Engineer: The starting design is a nanobody against a phage XkdN-like protein from Bacillota, with both chains numbered sequentially.

Target: MAKQATLADIIAKRKQGKMDKLQVKSYYSETLDMGIEIRKIPLGQYMDIVENLEEENSINGMNKLIYECCPLFREDAKEAMEVYEVAEPTDLPSAVLEDQLNEMKDIVEIINSFYGIDKIDSEIKN

Starting design: QVQLQESGGGLVQPGGSLRLSCAASGRNLNIPLMSWFRQAPGKEREFVAVANRALGETFYADSVQGRFTVSRDDAKNTVYLQMNSLKPEDTAVYYCAILVPISEPLPRAYWGQGTQVTVSA

The predicted pose of the binder on its target:
């Protein structure tokens, strides 16, 4: 039985590759005057981070997610912790970004796009 | 509050089949991603399958491709995992997991309590 290739088959294979593939995007931070590299993490790790969020802790959730997805905050974290006077490395993103919540939210929206969860779905639900 | 109700686990012989279900109850929610993970003793939790509405597709770990089928019934907010040709290495606690875009900027992840699947002669 010969398999016939269709455009739908080609699209499905591309979508499968997208779900499993390491993805990288970039965000330009005006606070830092530099680009920040953002990398996709495994789905299970993402879910673990967002599982324990409570509304009063959403900044902590954003911090953890940005820390894990953005190598900038993970590289030399011990030195950065001393400079920015934070007790946990996962507090580095908000400290380094000078508590600019708009930038933190922008980065998180890019991270969410890796999993097909974007701002449009949230707004439509409301 | 979203609550997950899992069922269908149990003891089965190699080559057998089981069907897991997981229903999300609560307010009527848009659930873009419904998935299954598993954790064997002494191992890290690993991805098994996902039914992603936004991508319109199902995806599987290589270890279960061709033997397991994930499906969802969005009217009931339920995800299923049909497990065929079961092997002893499929023995694990199986967890359903969903993402719900309840709040910005982060969705909420909910995990089931897990259901034991044991494949043993």
């Amino acid at each position: 039985m010969a398999k016939q290739a269709t455009l739908a088959d080609i699209i499905a294979k591309r979508k499968q590759g997208k779900m499993d593939k390491l993805q990288v995007k970039s965000y330009y931070s005006e606070t830092l005057d530099m680009g920040i590299e953002i990398r996709k993490i495994p789905l299970g790790q993402y879910m673990d981070i967002v599982e324990n969020l409570e509304e009063e802790n959403s900044i902590n959730g954003m911090n953890k997610l940005i820390y894990e997805c953005c190598p900038l905050f993970r590289e030399d974290a011990k030195e950065a912790m001393e400079v920015y006077e934070v007790a946990e490395p996962t507090d580095l993103p908000s400290a380094v970004l000078e508590d600019q919540l708009n930038e933190m939210k922008d980065i998180v929206e890019i991270i969410n796009s890796f999993y097909g969860i974007d701002k449009i779905d949230s707004e439509i639900k409301n | 509050q979203v609550q997950l109700q899992e069922s269908g686990g149990g003891l089965v012989q190699p080559g057998g089949s089981l069907r897991l279900s997981c229903a999300a109850s609560g307010r009527n929610l848009n659930i873009p991603l419904m998935s299954w993970f598993r954790q064997a003793p002494g191992k890290e939790r690993e991805f098994v399958a996902v039914a992603n509405r936004a991508l319109g597709e199902t995806f599987y770990a290589d270890s279960v491709q061709g033997r397991f089928t994930v499906s969802r019934d969005d009217a009931k907010n339920t995800v299923y995992l049909q497990m065929n040709s079961l092997k002893p290495e499929d023995t694990a606690v199986y967890y359903c997991a969903i993402l719900v875009p309840i709040s910005e900027p982060l969705p909420r992840a909910y995990w089931g309590q897990g259901t034991q699947v044991t494949v043993s002669a």

How does it sit?

Analyst: All structures and binding effects here are computed, not measured. The binder's F37, A97, L99, A109 and W111 gather around the target's helical M47, and binder R45 forms a salt bridge with target D48. In CDR3, P105, L106 and P107 cover target residues including Y46, M62, V108 and I117.

Engineer: Does A109V, in CDR3, disrupt association with the target?

Analyst: No, predicted association is about the same, so the parent sequence stays. Valine trades alanine's contacts with target M47 and E51 for V50. Binder L106 also loses target M62, and binder E104 nears the like-charged target E109.

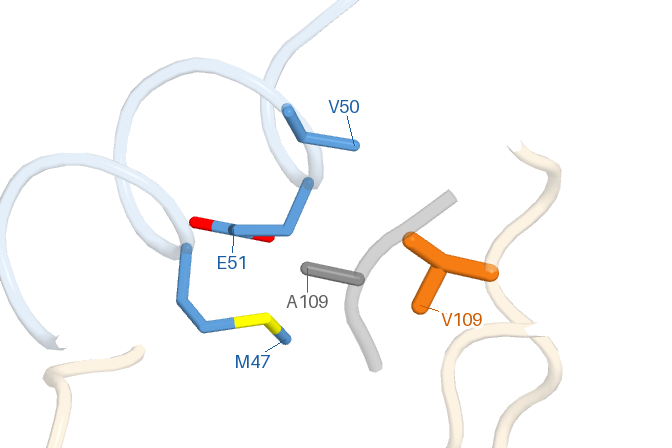
A109V beside target M47, V50 and E51, with the old side chain gray, the new one orange and target residues blue. Only one of the repeated predictions is pictured each time, with dashes for its possible hydrogen bonds; the text goes by what most predictions agree on, which may be fewer bonds.

Engineer: Any binding benefit from N52H, in CDR2?

Analyst: Yes, a large predicted benefit, and it enters the parent sequence. Asparagine only grazes target Y115, whereas histidine packs against it and hydrogen-bonds to its backbone. The pose shifts, and binder A109 gains a backbone hydrogen bond with target V50. A ring that offers both packing and polar bonding probably suits this spot.

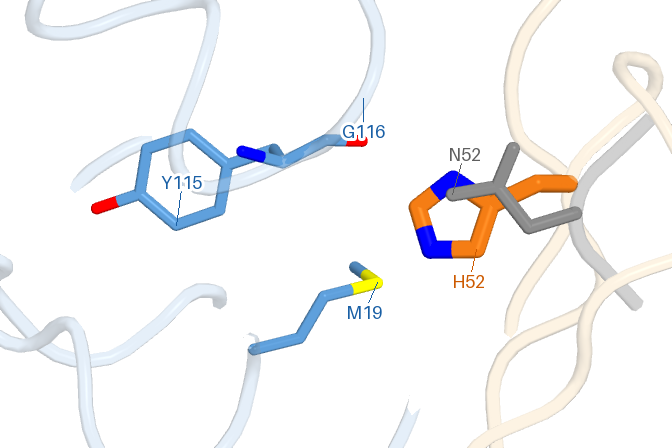
N52H with target M19, Y115 and G116.

Engineer: Suppose someone swaps in L99F, in CDR3. Is that an upgrade?

Analyst: No, a steep predicted downgrade, so leucine stays. It rests on target Y46 and M47, while the variant has no reliable placement. A rigid ring may be too bulky there.

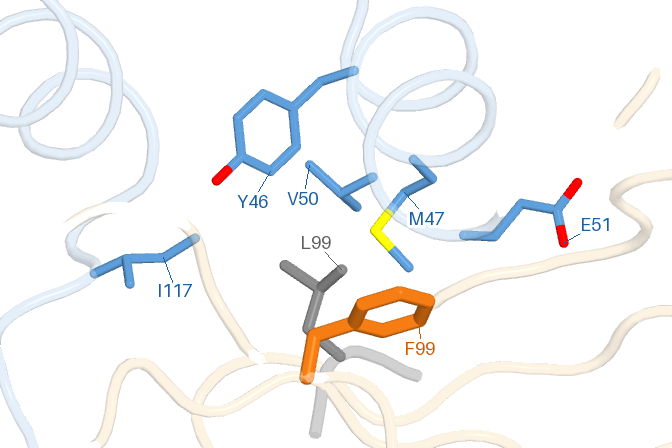
L99F with target Y46, M47, V50, E51 and I117.

Engineer: Does the S35R variant, in CDR1, hold on more tightly?

Analyst: Seemingly not; its predicted grip loosens sharply, and it is dropped. Serine lightly brushes target L43 and M47, and with arginine no dependable pose emerges. A long, charged side chain likely fits poorly against that hydrophobic patch.

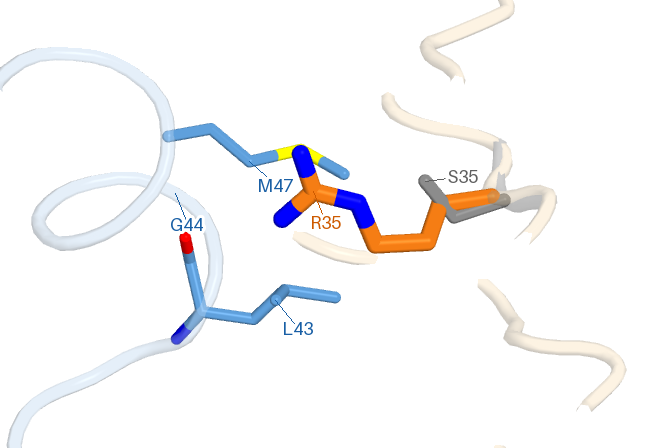
S35R laid onto the parent's pose, with target L43, G44 and M47.

Engineer: Does A109F disrupt association?

Analyst: Yes, severely in the prediction, so alanine remains. It now nestles against target M47, V50 and E51, bonding to the V50 backbone. Phenylalanine leaves the pose uncertain. Since valine is tolerated in the earlier parent, the limit is probably size.

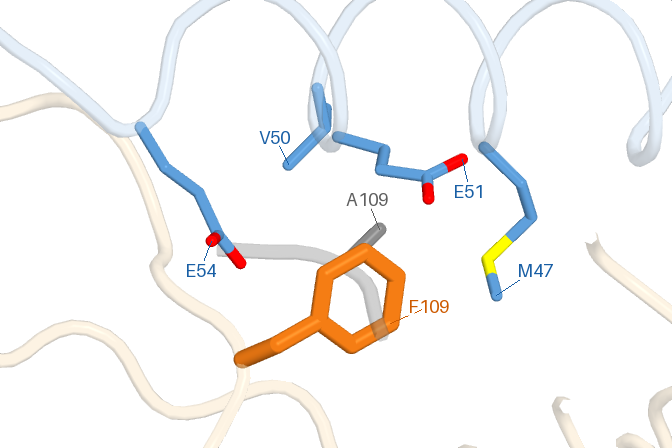
A109F with target M47, V50, E51 and E54.

Engineer: Any benefit from R53K, in CDR2?

Analyst: No predicted benefit, no harm, and the parent sequence stands. Neither side chain keeps a lasting contact with the target, and the charge is preserved.

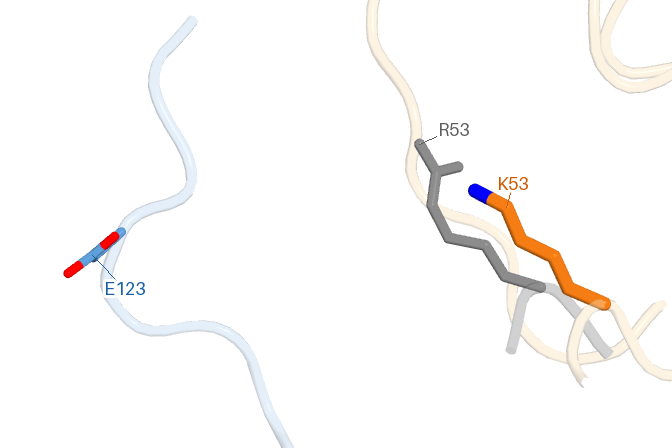
R53K with target E123.

Engineer: Would R108I, in CDR3, be an upgrade?

Analyst: No, more of a predicted wash, so it isn't kept. Arginine only skims target V50, E51 and L53 in this parent. Isoleucine packs against target N52, and binder A109 gains a backbone bond to that residue, without net advantage.

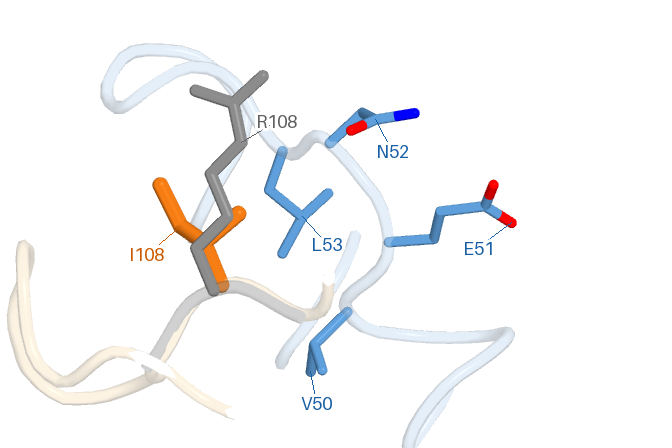
R108I with target V50, E51, N52 and L53.

Engineer: Does the P101R variant, in CDR3, hold on more tightly?

Analyst: Seemingly yes; its predicted grip improves, and it joins N52H in the parent sequence. Proline leans on target I120, while arginine forms a salt bridge with target E109. Positive charge plausibly suits this acidic region.

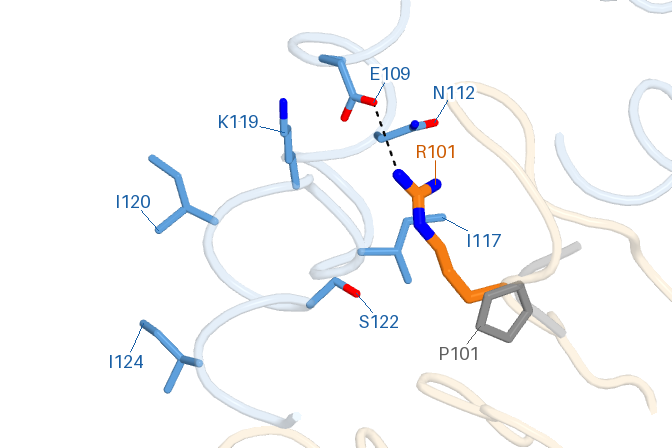
P101R with target residues including E109, N112 and I120.

Engineer: Does A54D, in CDR2, disrupt association?

Analyst: No, predicted association is unaffected, and the step isn't carried forward. Alanine grazes target D121 and K125. Aspartate only grazes K125, without forming a salt bridge.

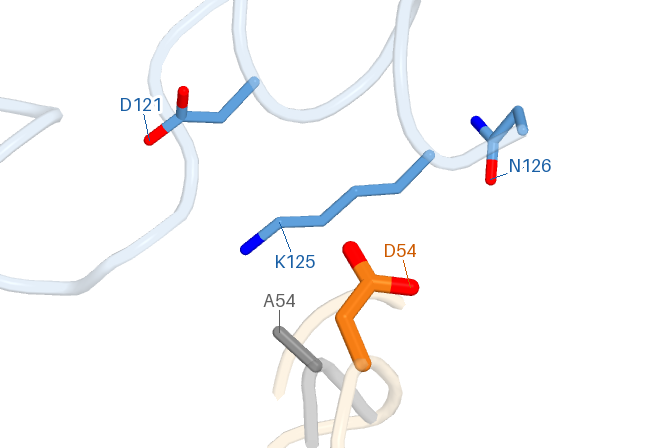
A54D with target D121, K125 and N126.

Engineer: Any benefit from A97Y, at the base of CDR3?

Analyst: None. It's a serious predicted liability and is discarded. Tyrosine still touches target M47, but the pose shifts. Binder F37 loses target L43 and G44, and binder R45 loses its hydrogen bond to the G44 backbone. New contacts, including a salt bridge from binder E104 to target K105, don't compensate. The ring probably pries the framework away.

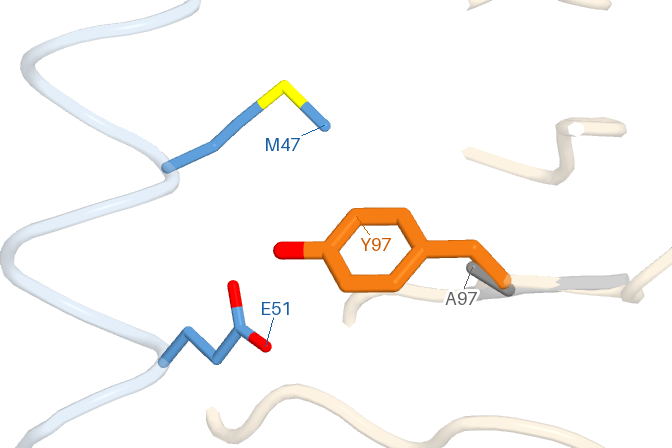
A97Y with target M47 and E51, the old binder laid onto the new pose.

Engineer: Suppose L99F goes into the parent sequence that now carries P101R. An upgrade?

Analyst: No, again a major predicted downgrade, so leucine stays. Here it contacts target Y46, M47 and I117, and phenylalanine again yields no trustworthy pose. The same result in both parents suggests a tight shape requirement.

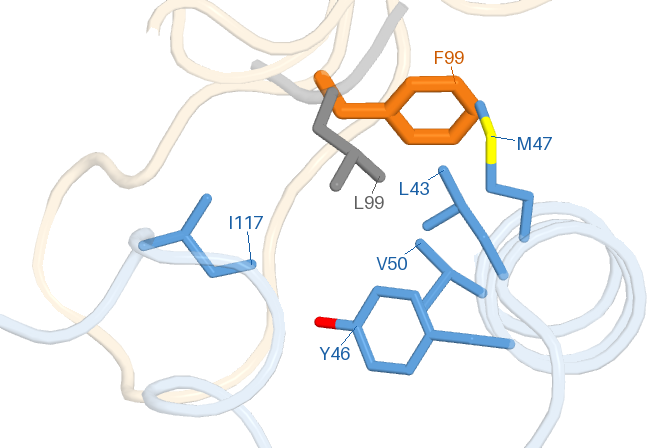
L99F with target L43, Y46, M47, V50 and I117.

Engineer: Does the I98W variant, in CDR3, hold on more tightly?

Analyst: Seemingly not; its predicted grip is far looser, and it is set aside. Isoleucine brushes target M47, while tryptophan makes no consistent contact. Binder F37 loses target L43, and binder R45 loses its bonds to G44 and D48. The bulk may disturb the framework's seating indirectly.

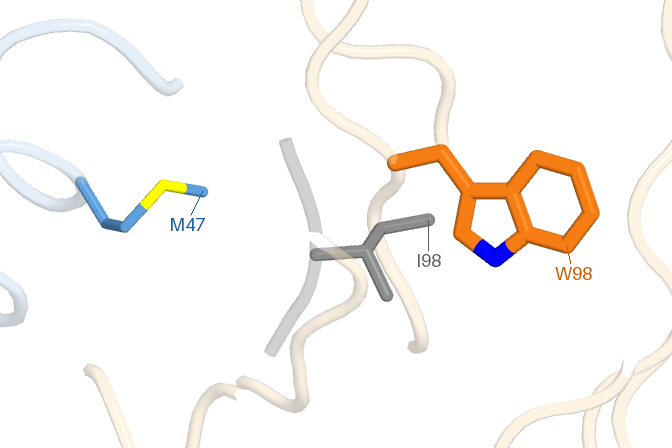
I98W with target M47.

Engineer: Does A54K disrupt association?

Analyst: No, the prediction hardly moves, and alanine remains. Lysine swaps glancing contacts with target D121 and K125 for equally faint ones with G116, D118 and I124. With either charge tolerated, this position seems peripheral.

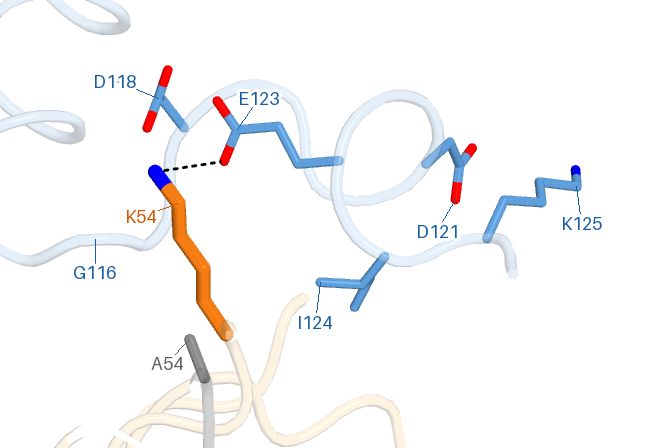
A54K with target residues including G116, D118 and I124.

Engineer: Any benefit from Y110N, in CDR3?

Analyst: None. It's a heavy predicted liability, so tyrosine stays. Tyrosine has no stable target contact, yet the variant can't be placed confidently. Contacts don't explain this; the ring might support the loop's shape.

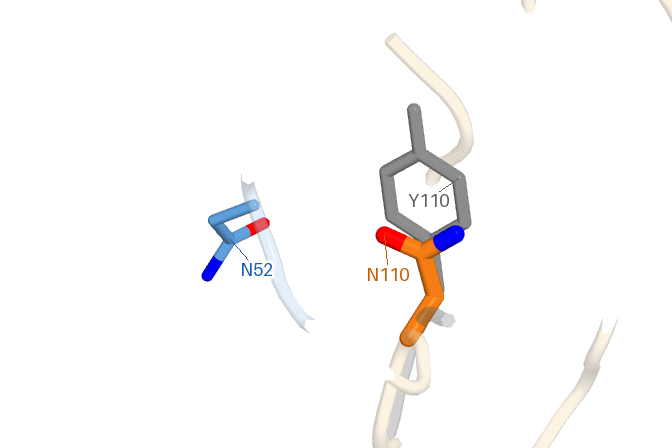
Y110N laid onto the parent's pose, with target N52.

Engineer: Would P107Y, in CDR3, be an upgrade?

Analyst: Yes, a predicted upgrade, and it enters the parent sequence. Proline packs against target Y46 and I117. Tyrosine packs against N112 and I117 and hydrogen-bonds to the I117 backbone, which may explain the gain. Binder R101 switches its salt bridge from target E109 to D121, binder A54 reaches target I120, and binder I102 reaches target L53. Meanwhile, binder H52 and P105 stop packing against target Y115 and M62, respectively.

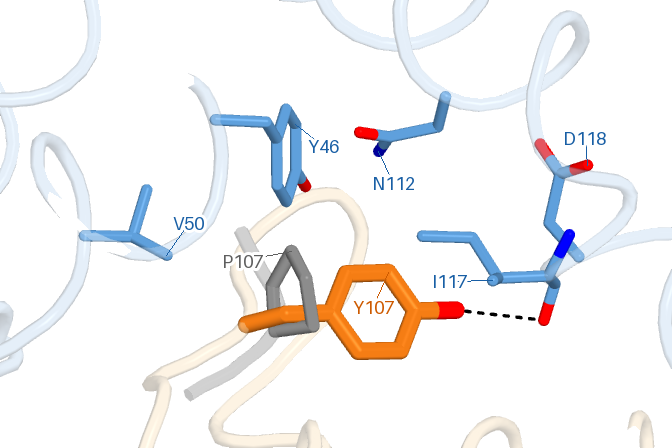
P107Y with target Y46, V50, N112, I117 and D118.

Engineer: Does the R108Y variant hold on more tightly?

Analyst: Seemingly not; its predicted grip weakens greatly, so arginine stays. In this parent, arginine bonds to the target's E51 backbone, packs against N52 and forms a salt bridge with E54. Tyrosine keeps none of that. The pose shifts, binder I102 and L106 lose target L53, and binder W111 loses its hydrogen bond to target D48. The earlier tolerance of isoleucine may reflect how little arginine does in that parent.

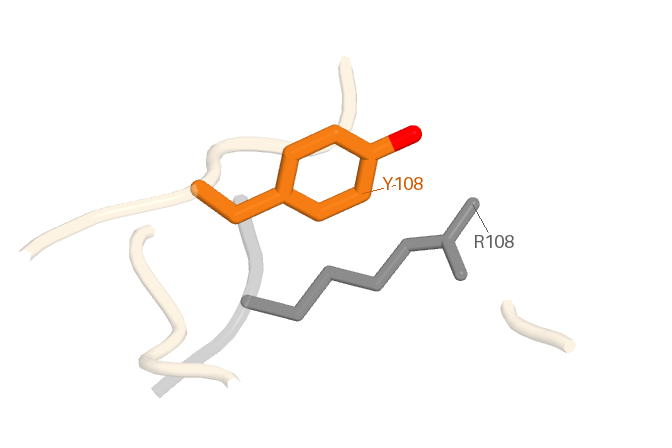
R108Y with the old binder laid onto the new pose and no target residue close enough to draw.

Engineer: Does S35T disrupt association?

Analyst: No, predicted association is about level, and serine is retained. Threonine brushes target L43 and M47 just as serine does, though binder Y107 and W111 lose their hydrogen bonds to target I117 and D48. Unlike arginine, it is apparently small enough to fit.

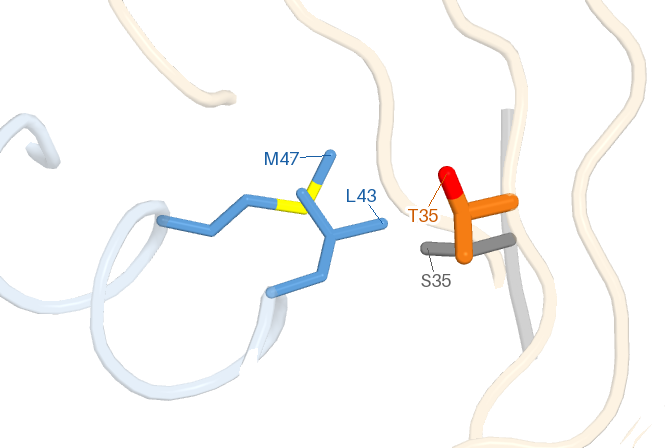
S35T with target L43 and M47.

Engineer: Any benefit from I102A, in CDR3?

Analyst: No benefit and no harm are predicted, so the parent sequence stands. Alanine gives up isoleucine's contact with target L53. Binder P105 regains target M62, and binder R108 moves its hydrogen bond from the target's E51 backbone to that of L53, perhaps offsetting the loss.

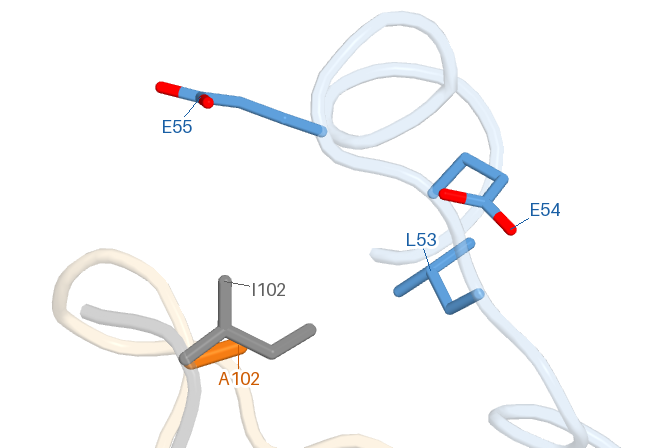
I102A with target L53, E54 and E55.

Engineer: Which design comes out best?

Analyst: N52H/P101R/P107Y, which is predicted to bind far better than the start, with a confidently modelled interface.

Final design: QVQLQESGGGLVQPGGSLRLSCAASGRNLNIPLMSWFRQAPGKEREFVAVAHRALGETFYADSVQGRFTVSRDDAKNTVYLQMNSLKPEDTAVYYCAILVRISEPLYRAYWGQGTQVTVSA

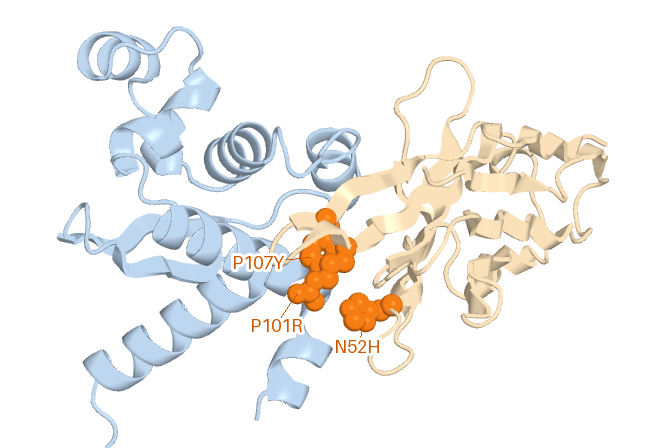
The final complex, with the target pale blue, the binder pale orange and the changed side chains as orange spheres.

Engineer: So what does this target want from a binder?

Analyst: The predictions favor a snug hydrophobic core over target L43, Y46, M47 and I117, supplied by binder L33, F37, A97, L99, A109 and W111. Binder P105 and L106 extend that packing to target V108, L53 and M62.

Around the core, they favor rings that hydrogen-bond to the target's backbone: binder H52 to Y115, and binder Y107 to I117. They also favor arginines facing acidic residues, with binder R45, R101 and R108 meeting target D48, D121 and E54.

They favor keeping binder positions 35, 97 and 109 small and retaining Y110. The changes to avoid are aromatics at 97, 98, 99 and 109, arginine at 35, and tyrosine at 108 once its arginine is engaged. Binder positions 53, 54 and 102 tolerate the changes tried, without predicted gain.